# Interface mutations in a minibinder against excisionase

Excisionase target: MNQVDVPIWERYTLTIEEAAKYFRIGENKLRRLAEENKNAGWLIMNGNRIQIKRKQFEKVIDTLDVI

Starting 83-residue minibinder: SESVIDRLGEKLDDIANNSPVEEHREIAQQVLLYISYYDDAAEKVLKEGKKILKKEPNGEEIEKIIDEAIAEVRKWRAEKAAQ

The two are predicted to dock like this:
Amino acid sequence: MNQVDVPIWERYTLTIEEAAKYFRIGENKLRRLAEENKNAGWLIMNGNRIQIKRKQFEKVIDTLDVI
Amino acid sequence: SESVIDRLGEKLDDIANNSPVEEHREIAQQVLLYISYYDDAAEKVLKEGKKILKKEPNGEEIEKIIDEAIAEVRKWRAEKAAQ
Repeated sequence: MNQVDVPIWERYTLTIEEAAKYFRIGENKLRRLAEENKNAGWLIMNGNRIQIKRKQFEKVIDTLDVI
Repeated sequence: SESVIDRLGEKLDDIANNSPVEEHREIAQQVLLYISYYDDAAEKVLKEGKKILKKEPNGEEIEKIIDEAIAEVRKWRAEKAAQ
């Protein structure tokens, strides 16, 4: 099934790779953070794949003192 | 202002985590996973979600937002086809 060219900021769920680009966080760092926090409200599970809820993670980033 | 996809996503996230009806939780999660693809699969899942989730307590509101999302998907597809 062909994927439409939809901008990352218009997508509700992002892959780890997409989220890393959007939030300017290293991909490996973000993957480890997600794996260490599997029950966090900013994650959604697609089978064995972890995806990021963009809007929810924006709220987390907005409240952090250190990134 | 908040996009249609974000507004729908927040409603569906609440349903996926909190609805007492398993079928509603399952379809909400499916819509969340596919709504950002803006393709025929996304439209199909949105239509199925509309049929099932109108039974939620806030089903009238959910139905309206899903209709807006379907319109957005169709608009995007029409714009792509015109390129």

The site spans a target loop around Glu10 to Thr13, strands bearing Ile44 and Asn46, and a basic patch from Lys53 to Lys59. Binder helix 1 faces the basic patch, helix 2 lies against the loop and strands, and Trp76 of helix 4 rests on target Asp5, Val6 and Pro7.

All structures and binding changes come from computational prediction, not measurement. Each round mutates the template, the best design up to that point.

## Helices 1 and 2 and the basic patch

Round 1 introduces N17I/L33Y/K80A. Binder Leu33 in helix 2 lies against target Ile44 and Asn46, while Asn17 (helix 1) and Lys80 (helix 4) have no stable contacts. Predicted binding falls relative to the template. The variant cannot be placed reliably on the target, and no single mutation can be blamed.

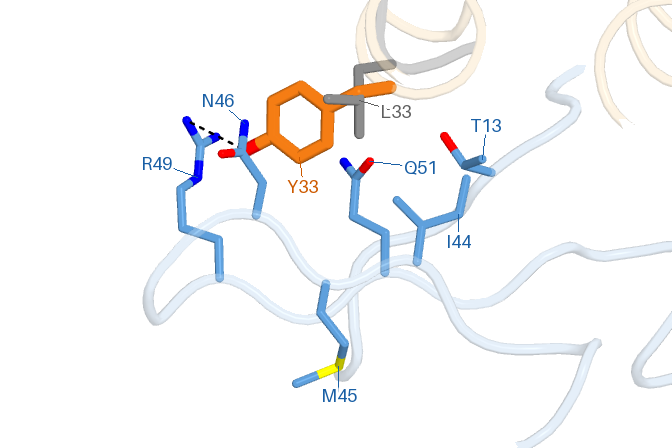
L33Y near target Ile44 and Asn46, with the old side chain gray, the new one orange and target residues blue. These views use one predicted model apiece and draw its polar contacts as dashes; the description keeps to bonds found in a majority of the models.

Round 2 makes G9Y in helix 1, where the glycine grazes target Tyr12. The mutation is expected to reduce affinity. No dependable binding mode emerges, possibly because a ring does not fit where the helix approaches the target loop.

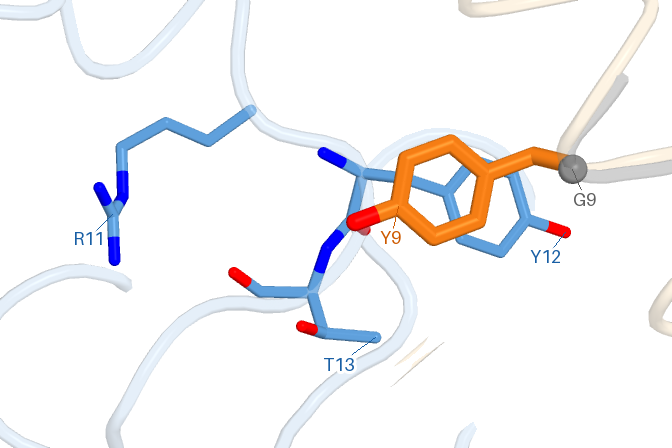
G9Y overlaid on the template's pose, with target Arg11, Tyr12 and Thr13.

Round 3 places A16Q at a helix 1 position with no lasting target contact. The modelled interaction strengthens, and the variant becomes the template. Gln16 hydrogen-bonds to target Lys53, suggesting that the longer polar side chain reaches a partner unavailable to alanine.

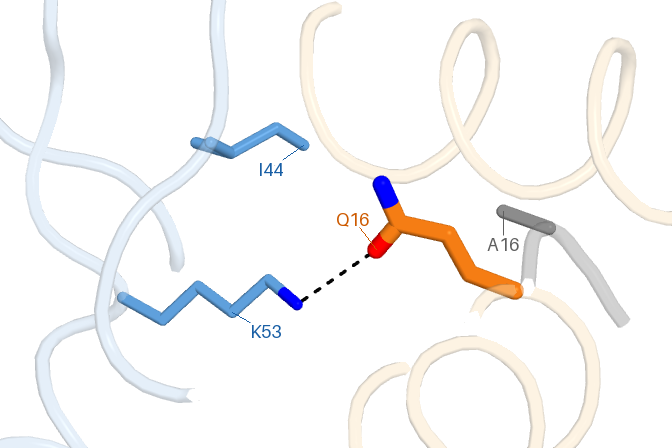
A16Q with target Ile44 and Lys53.

Round 4 tests N17Y at the adjacent asparagine, which brushes target Lys53. In predicted binding, this is a step backward. Tyr17 settles against target Gly41, a contact that does not explain the loss.

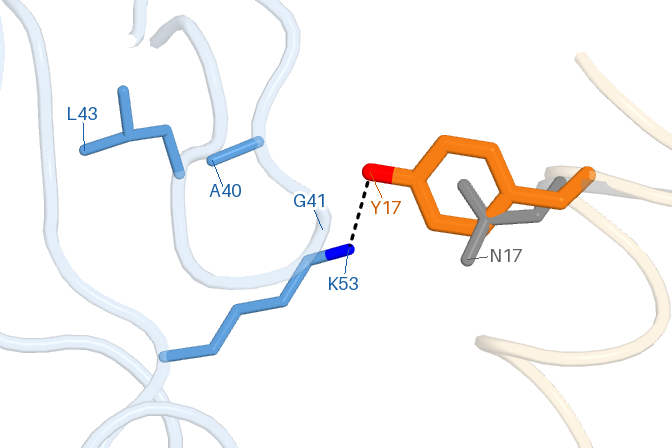
N17Y with target Ala40, Gly41, Leu43 and Lys53.

Round 5 shortens a helix 1 acid with E10D. Binder Glu10 hydrogen-bonds to target Tyr12 and Gln56 and forms a salt bridge with Lys59. Computed binding rises, and the mutation is kept. Asp10 retains the bond to target Tyr12 but now rests against and pairs with Lys55, which may better suit a shorter carboxylate.

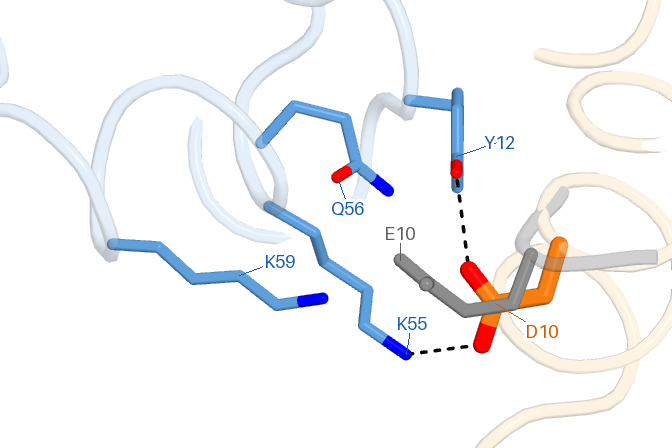
E10D with target Tyr12, Lys55, Gln56 and Lys59.

## The target loop and strands

Round 6 applies Q29R/L32P/S36A to helix 2. Gln29 contacts target Ile44 and hydrogen-bonds to the Met45 backbone, and Leu32 sits against target Tyr12 and Ile44. Ser36 touches target Arg11 and bonds to the Tyr12 backbone. The combination is predicted to reduce affinity sharply, and the binder's placement becomes uncertain. Proline may distort the helix, and alanine lacks a bonding hydroxyl, but the effects cannot be separated.

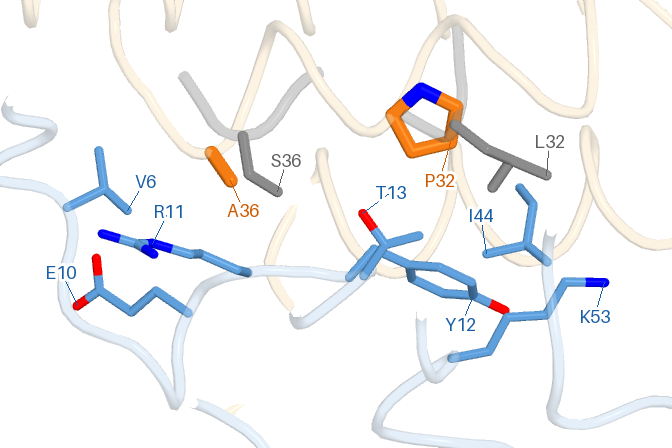
L32P and S36A overlaid on the template's pose, with target Arg11, Tyr12, Thr13 and Ile44.

Round 7, S36Y/Y37F, changes the same serine and the neighbouring binder Tyr37, which lightly touches target Val4. The modelled interaction weakens greatly, with no reliable bound arrangement. Crowding of the target loop by Tyr36 is plausible, although Y37F may contribute.

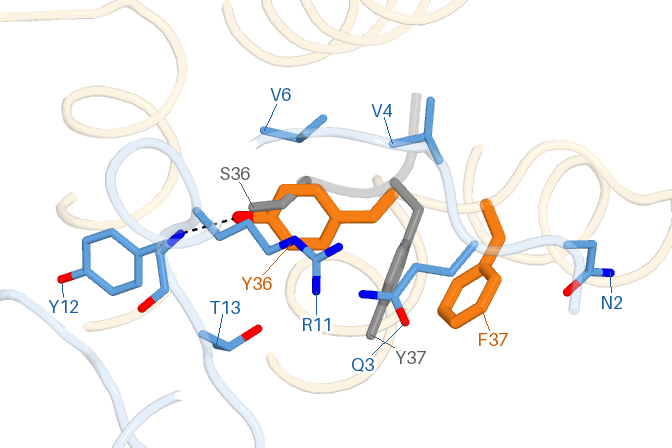
S36Y and Y37F with target Val4, Arg11, Tyr12 and Thr13.

Round 8 makes I5F in helix 1, where the isoleucine skims target Glu10 and Tyr12. For predicted binding, it is a setback. Phe5 makes only marginal contact with target Tyr12, so the added bulk apparently brings no useful packing.

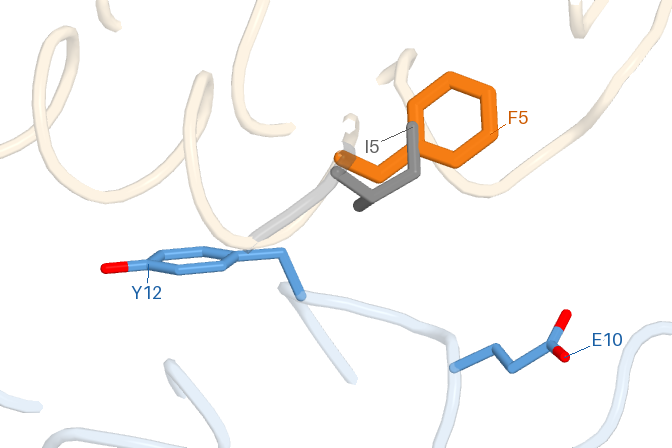
I5F with target Glu10 and Tyr12.

Round 9 introduces Q29K/L33F. Both original residues contact target Ile44, with Gln29 also bonding to the target's Met45 backbone and Leu33 meeting its Asn46. Predicted binding goes up, and both mutations enter the template. Lys29 preserves the glutamine's contacts, while Phe33 keeps the leucine's and extends to target Arg49, Ile50 and Gln51. Binder Tyr34 gains hydrogen bonds to target Asn46 and Arg49, and binder Ser36 bonds to the target Thr13 backbone. Broader coverage of the strands probably helps, though this round isolates neither mutation.

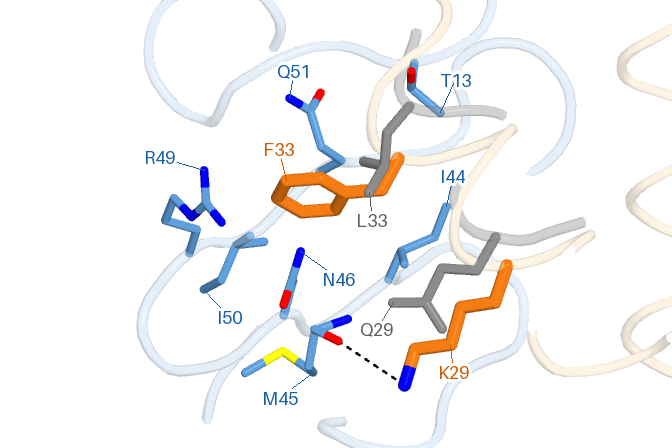
Q29K and L33F with target Ile44, Met45, Asn46, Arg49, Ile50 and Gln51.

Round 10 tests Y37Q in helix 2. The tyrosine has glancing contacts with the target's N-terminal residues, Arg49 and Gln51. Incorporating glutamine is expected to lower affinity. Gln37 grazes only target Gln51, and a hydrogen bond from the binder's Gly9 backbone to target Tyr12 disappears. The ring's light contacts may be useful collectively.

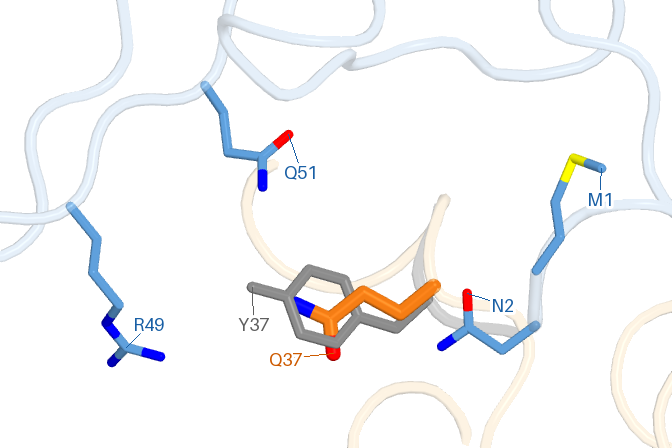
Y37Q with target Met1, Asn2, Arg49 and Gln51.

Round 11 combines K11A/Q16Y/F33L. On the binder, Lys11 of helix 1 has no regular partner, Gln16 bonds to target Lys53, and Phe33 covers the strands. The computed interaction weakens. Ala11 stays uninvolved, Tyr16 merely brushes target Ile44, and Leu33 packs only against target Asn46. Binder Asp10 and Asp13 gain packing on the basic patch, but binder Gly9, Leu32 and Tyr34 lose hydrogen bonds. Either Q16Y or F33L could account for the decline.

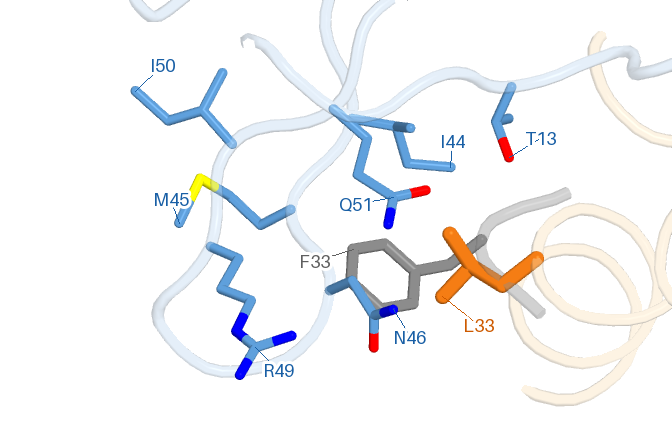
F33L with target Ile44, Asn46, Arg49 and Gln51.

## Charged contacts at target Glu10 and Lys53

Round 12 reverses a charge in helix 4 with E72K, where the glutamate has no stable target contact. In predicted binding, this is neither a gain nor a loss, and the template is unchanged. Lys72 forms a salt bridge with target Glu10, which binder Tyr38 now also contacts, and binder Tyr37 bonds to target Gln51. Loss of the bond between the binder's Gly9 backbone and target Tyr12 may offset these additions.

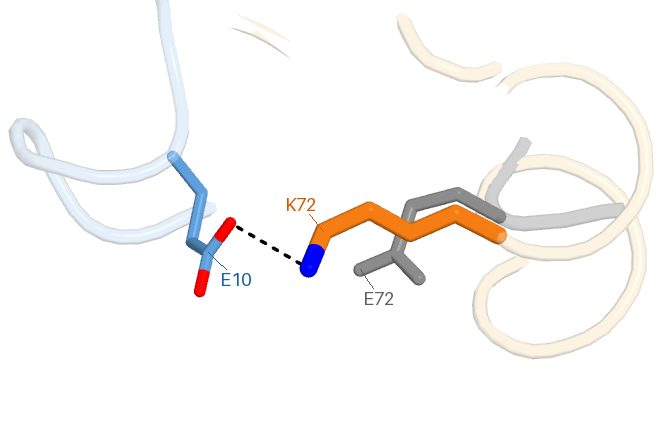
E72K with target Glu10.

Round 13 introduces D13N/E72K/E79K. Asp13 in helix 1 forms a salt bridge with target Lys53 and a hydrogen bond with target Gln56, while neither helix 4 glutamate engages the target steadily. Modelled binding increases, and all three mutations are carried forward. Asn13 hydrogen-bonds to target Lys53, Lys72 packs and pairs with target Glu10, and Lys79 remains free. Binder Ile5 and Tyr38 also pack against that glutamate, and Ile5 against target Tyr12. E72K alone is neutral, so the gain appears to need at least one of the other mutations.

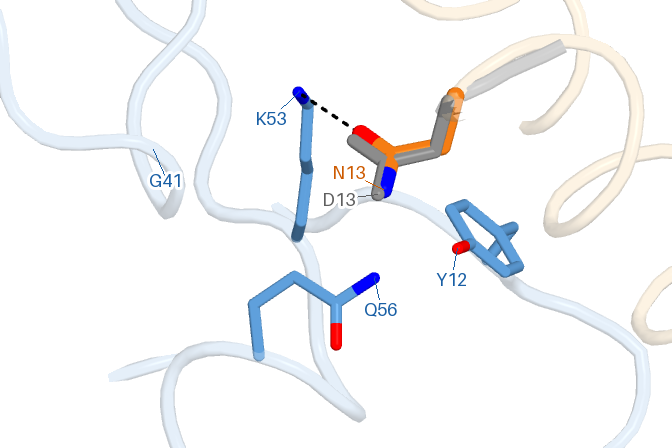
D13N with target Tyr12, Gly41, Lys53 and Gln56.

## Binder position 33 on the strands

Round 14 adds a hydroxyl with F33Y. Phe33 lies across target Ile44, Asn46, Arg49, Ile50 and Gln51. The mutation is predicted to reduce affinity substantially. Tyr33 keeps these partners except Ile50, and binder Ile5 and Lys72 lose packing on the target loop. The hydroxyl may be costly to bury or may shift the binder.

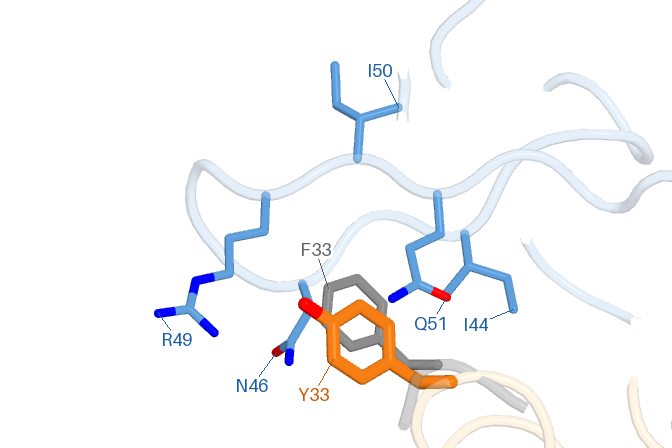
F33Y with target Ile44, Asn46, Arg49, Ile50 and Gln51.

Round 15 returns the same phenylalanine to its starting identity with F33L alone. The modelled interaction weakens markedly. Leu33 reaches only target Ile44 and Asn46, binder Tyr34 loses its bond to that asparagine, and binder Ile5 loses its packing. This supports the ring's wider reach as a source of the gain in round 9.

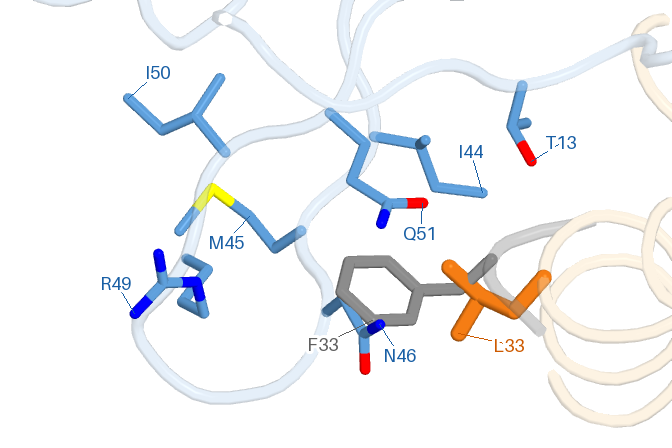
F33L with target Thr13, Ile44, Asn46, Arg49, Ile50 and Gln51.

Round 16 replaces that strand-covering ring with an acid, F33D. In computed binding, this is a large step backward. Asp33 hydrogen-bonds to target Asn46 and Gln51 and forms a salt bridge with Arg49. However, binder Ile5 loses its packing and binder Leu32 its backbone bond to target Thr13. The polar contacts apparently cannot repay the loss of aromatic packing and the cost of desolvating a charge.

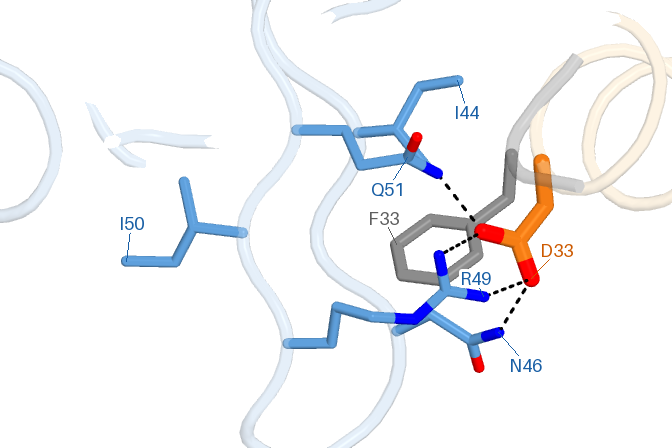
F33D with target Ile44, Asn46, Arg49 and Gln51.

## Positions facing target Tyr12 and Thr13

Round 17 applies G9W/D10W/K80T. Binder Gly9 grazes target Tyr12, Asp10 bonds to that tyrosine and pairs with target Lys55, and Lys80 lightly touches target Asn2. Predicted binding drops steeply, and no trustworthy complex results. Adjacent tryptophans could crowd the loop while removing the acid's contacts, but their individual roles are unresolved.

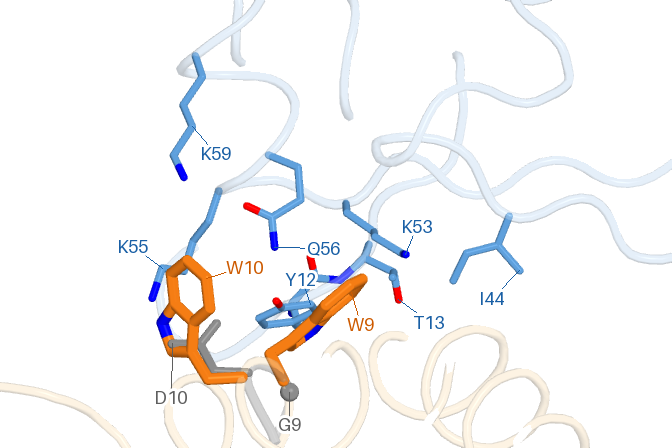
G9W and D10W overlaid on the template's pose, with target Tyr12, Lys53 and Lys55.

Round 18 makes I35N in helix 2, where the isoleucine has only slight contact with target Thr13. It is expected to reduce affinity severely, and the bound position is poorly defined. So light a contact does not explain the result; the isoleucine may instead support the binder's own fold.

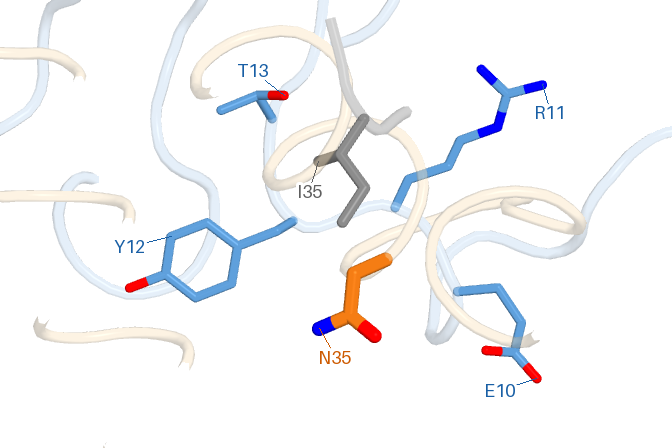
I35N overlaid on the template's pose, with target Glu10, Arg11, Tyr12 and Thr13.

## The complete interface

The best design is the round 13 template, carrying E10D/D13N/A16Q/Q29K/L33F/E72K/E79K. Its interface is modelled with confidence, and its predicted binding is far better than that of the starting design.

Final sequence: SESVIDRLGDKLNDIQNNSPVEEHREIAKQVLFYISYYDDAAEKVLKEGKKILKKEPNGEEIEKIIDEAIAKVRKWRAKKAAQ

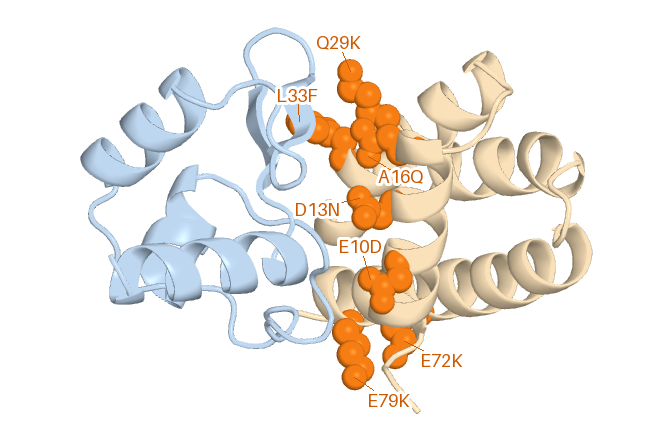
The final complex, with the target pale blue, the binder pale orange and side chains that differ from the start as orange spheres.

The predictions most clearly favor phenylalanine at binder position 33, spread over the target strands, where leucine, tyrosine and aspartate all fare much worse. Facing the basic patch, they favor a short acid at position 10 for target Lys55 and glutamine at 16 for target Lys53. Binder Asn13, Lys29, Lys72 and Lys79 are supported only in combinations.

The favored design also retains binder Leu32 against target Tyr12 and Ile44, a small hydrogen-bonding Ser36 at the loop, and a hydrophobic Ile35. Binder Glu2 and Asp6 supply salt bridges, and Tyr34, Tyr38 and Trp76 add hydrogen bonds or packing, though none of these five is varied.

The predictions argue against aromatic bulk at binder positions 5, 9 and 17, polar amides at 35 and 37 and, more tentatively, proline in helix 2 or replacement of Ser36. A new salt bridge or hydrogen bond does not by itself ensure better predicted binding, especially when it displaces nonpolar packing on the strands.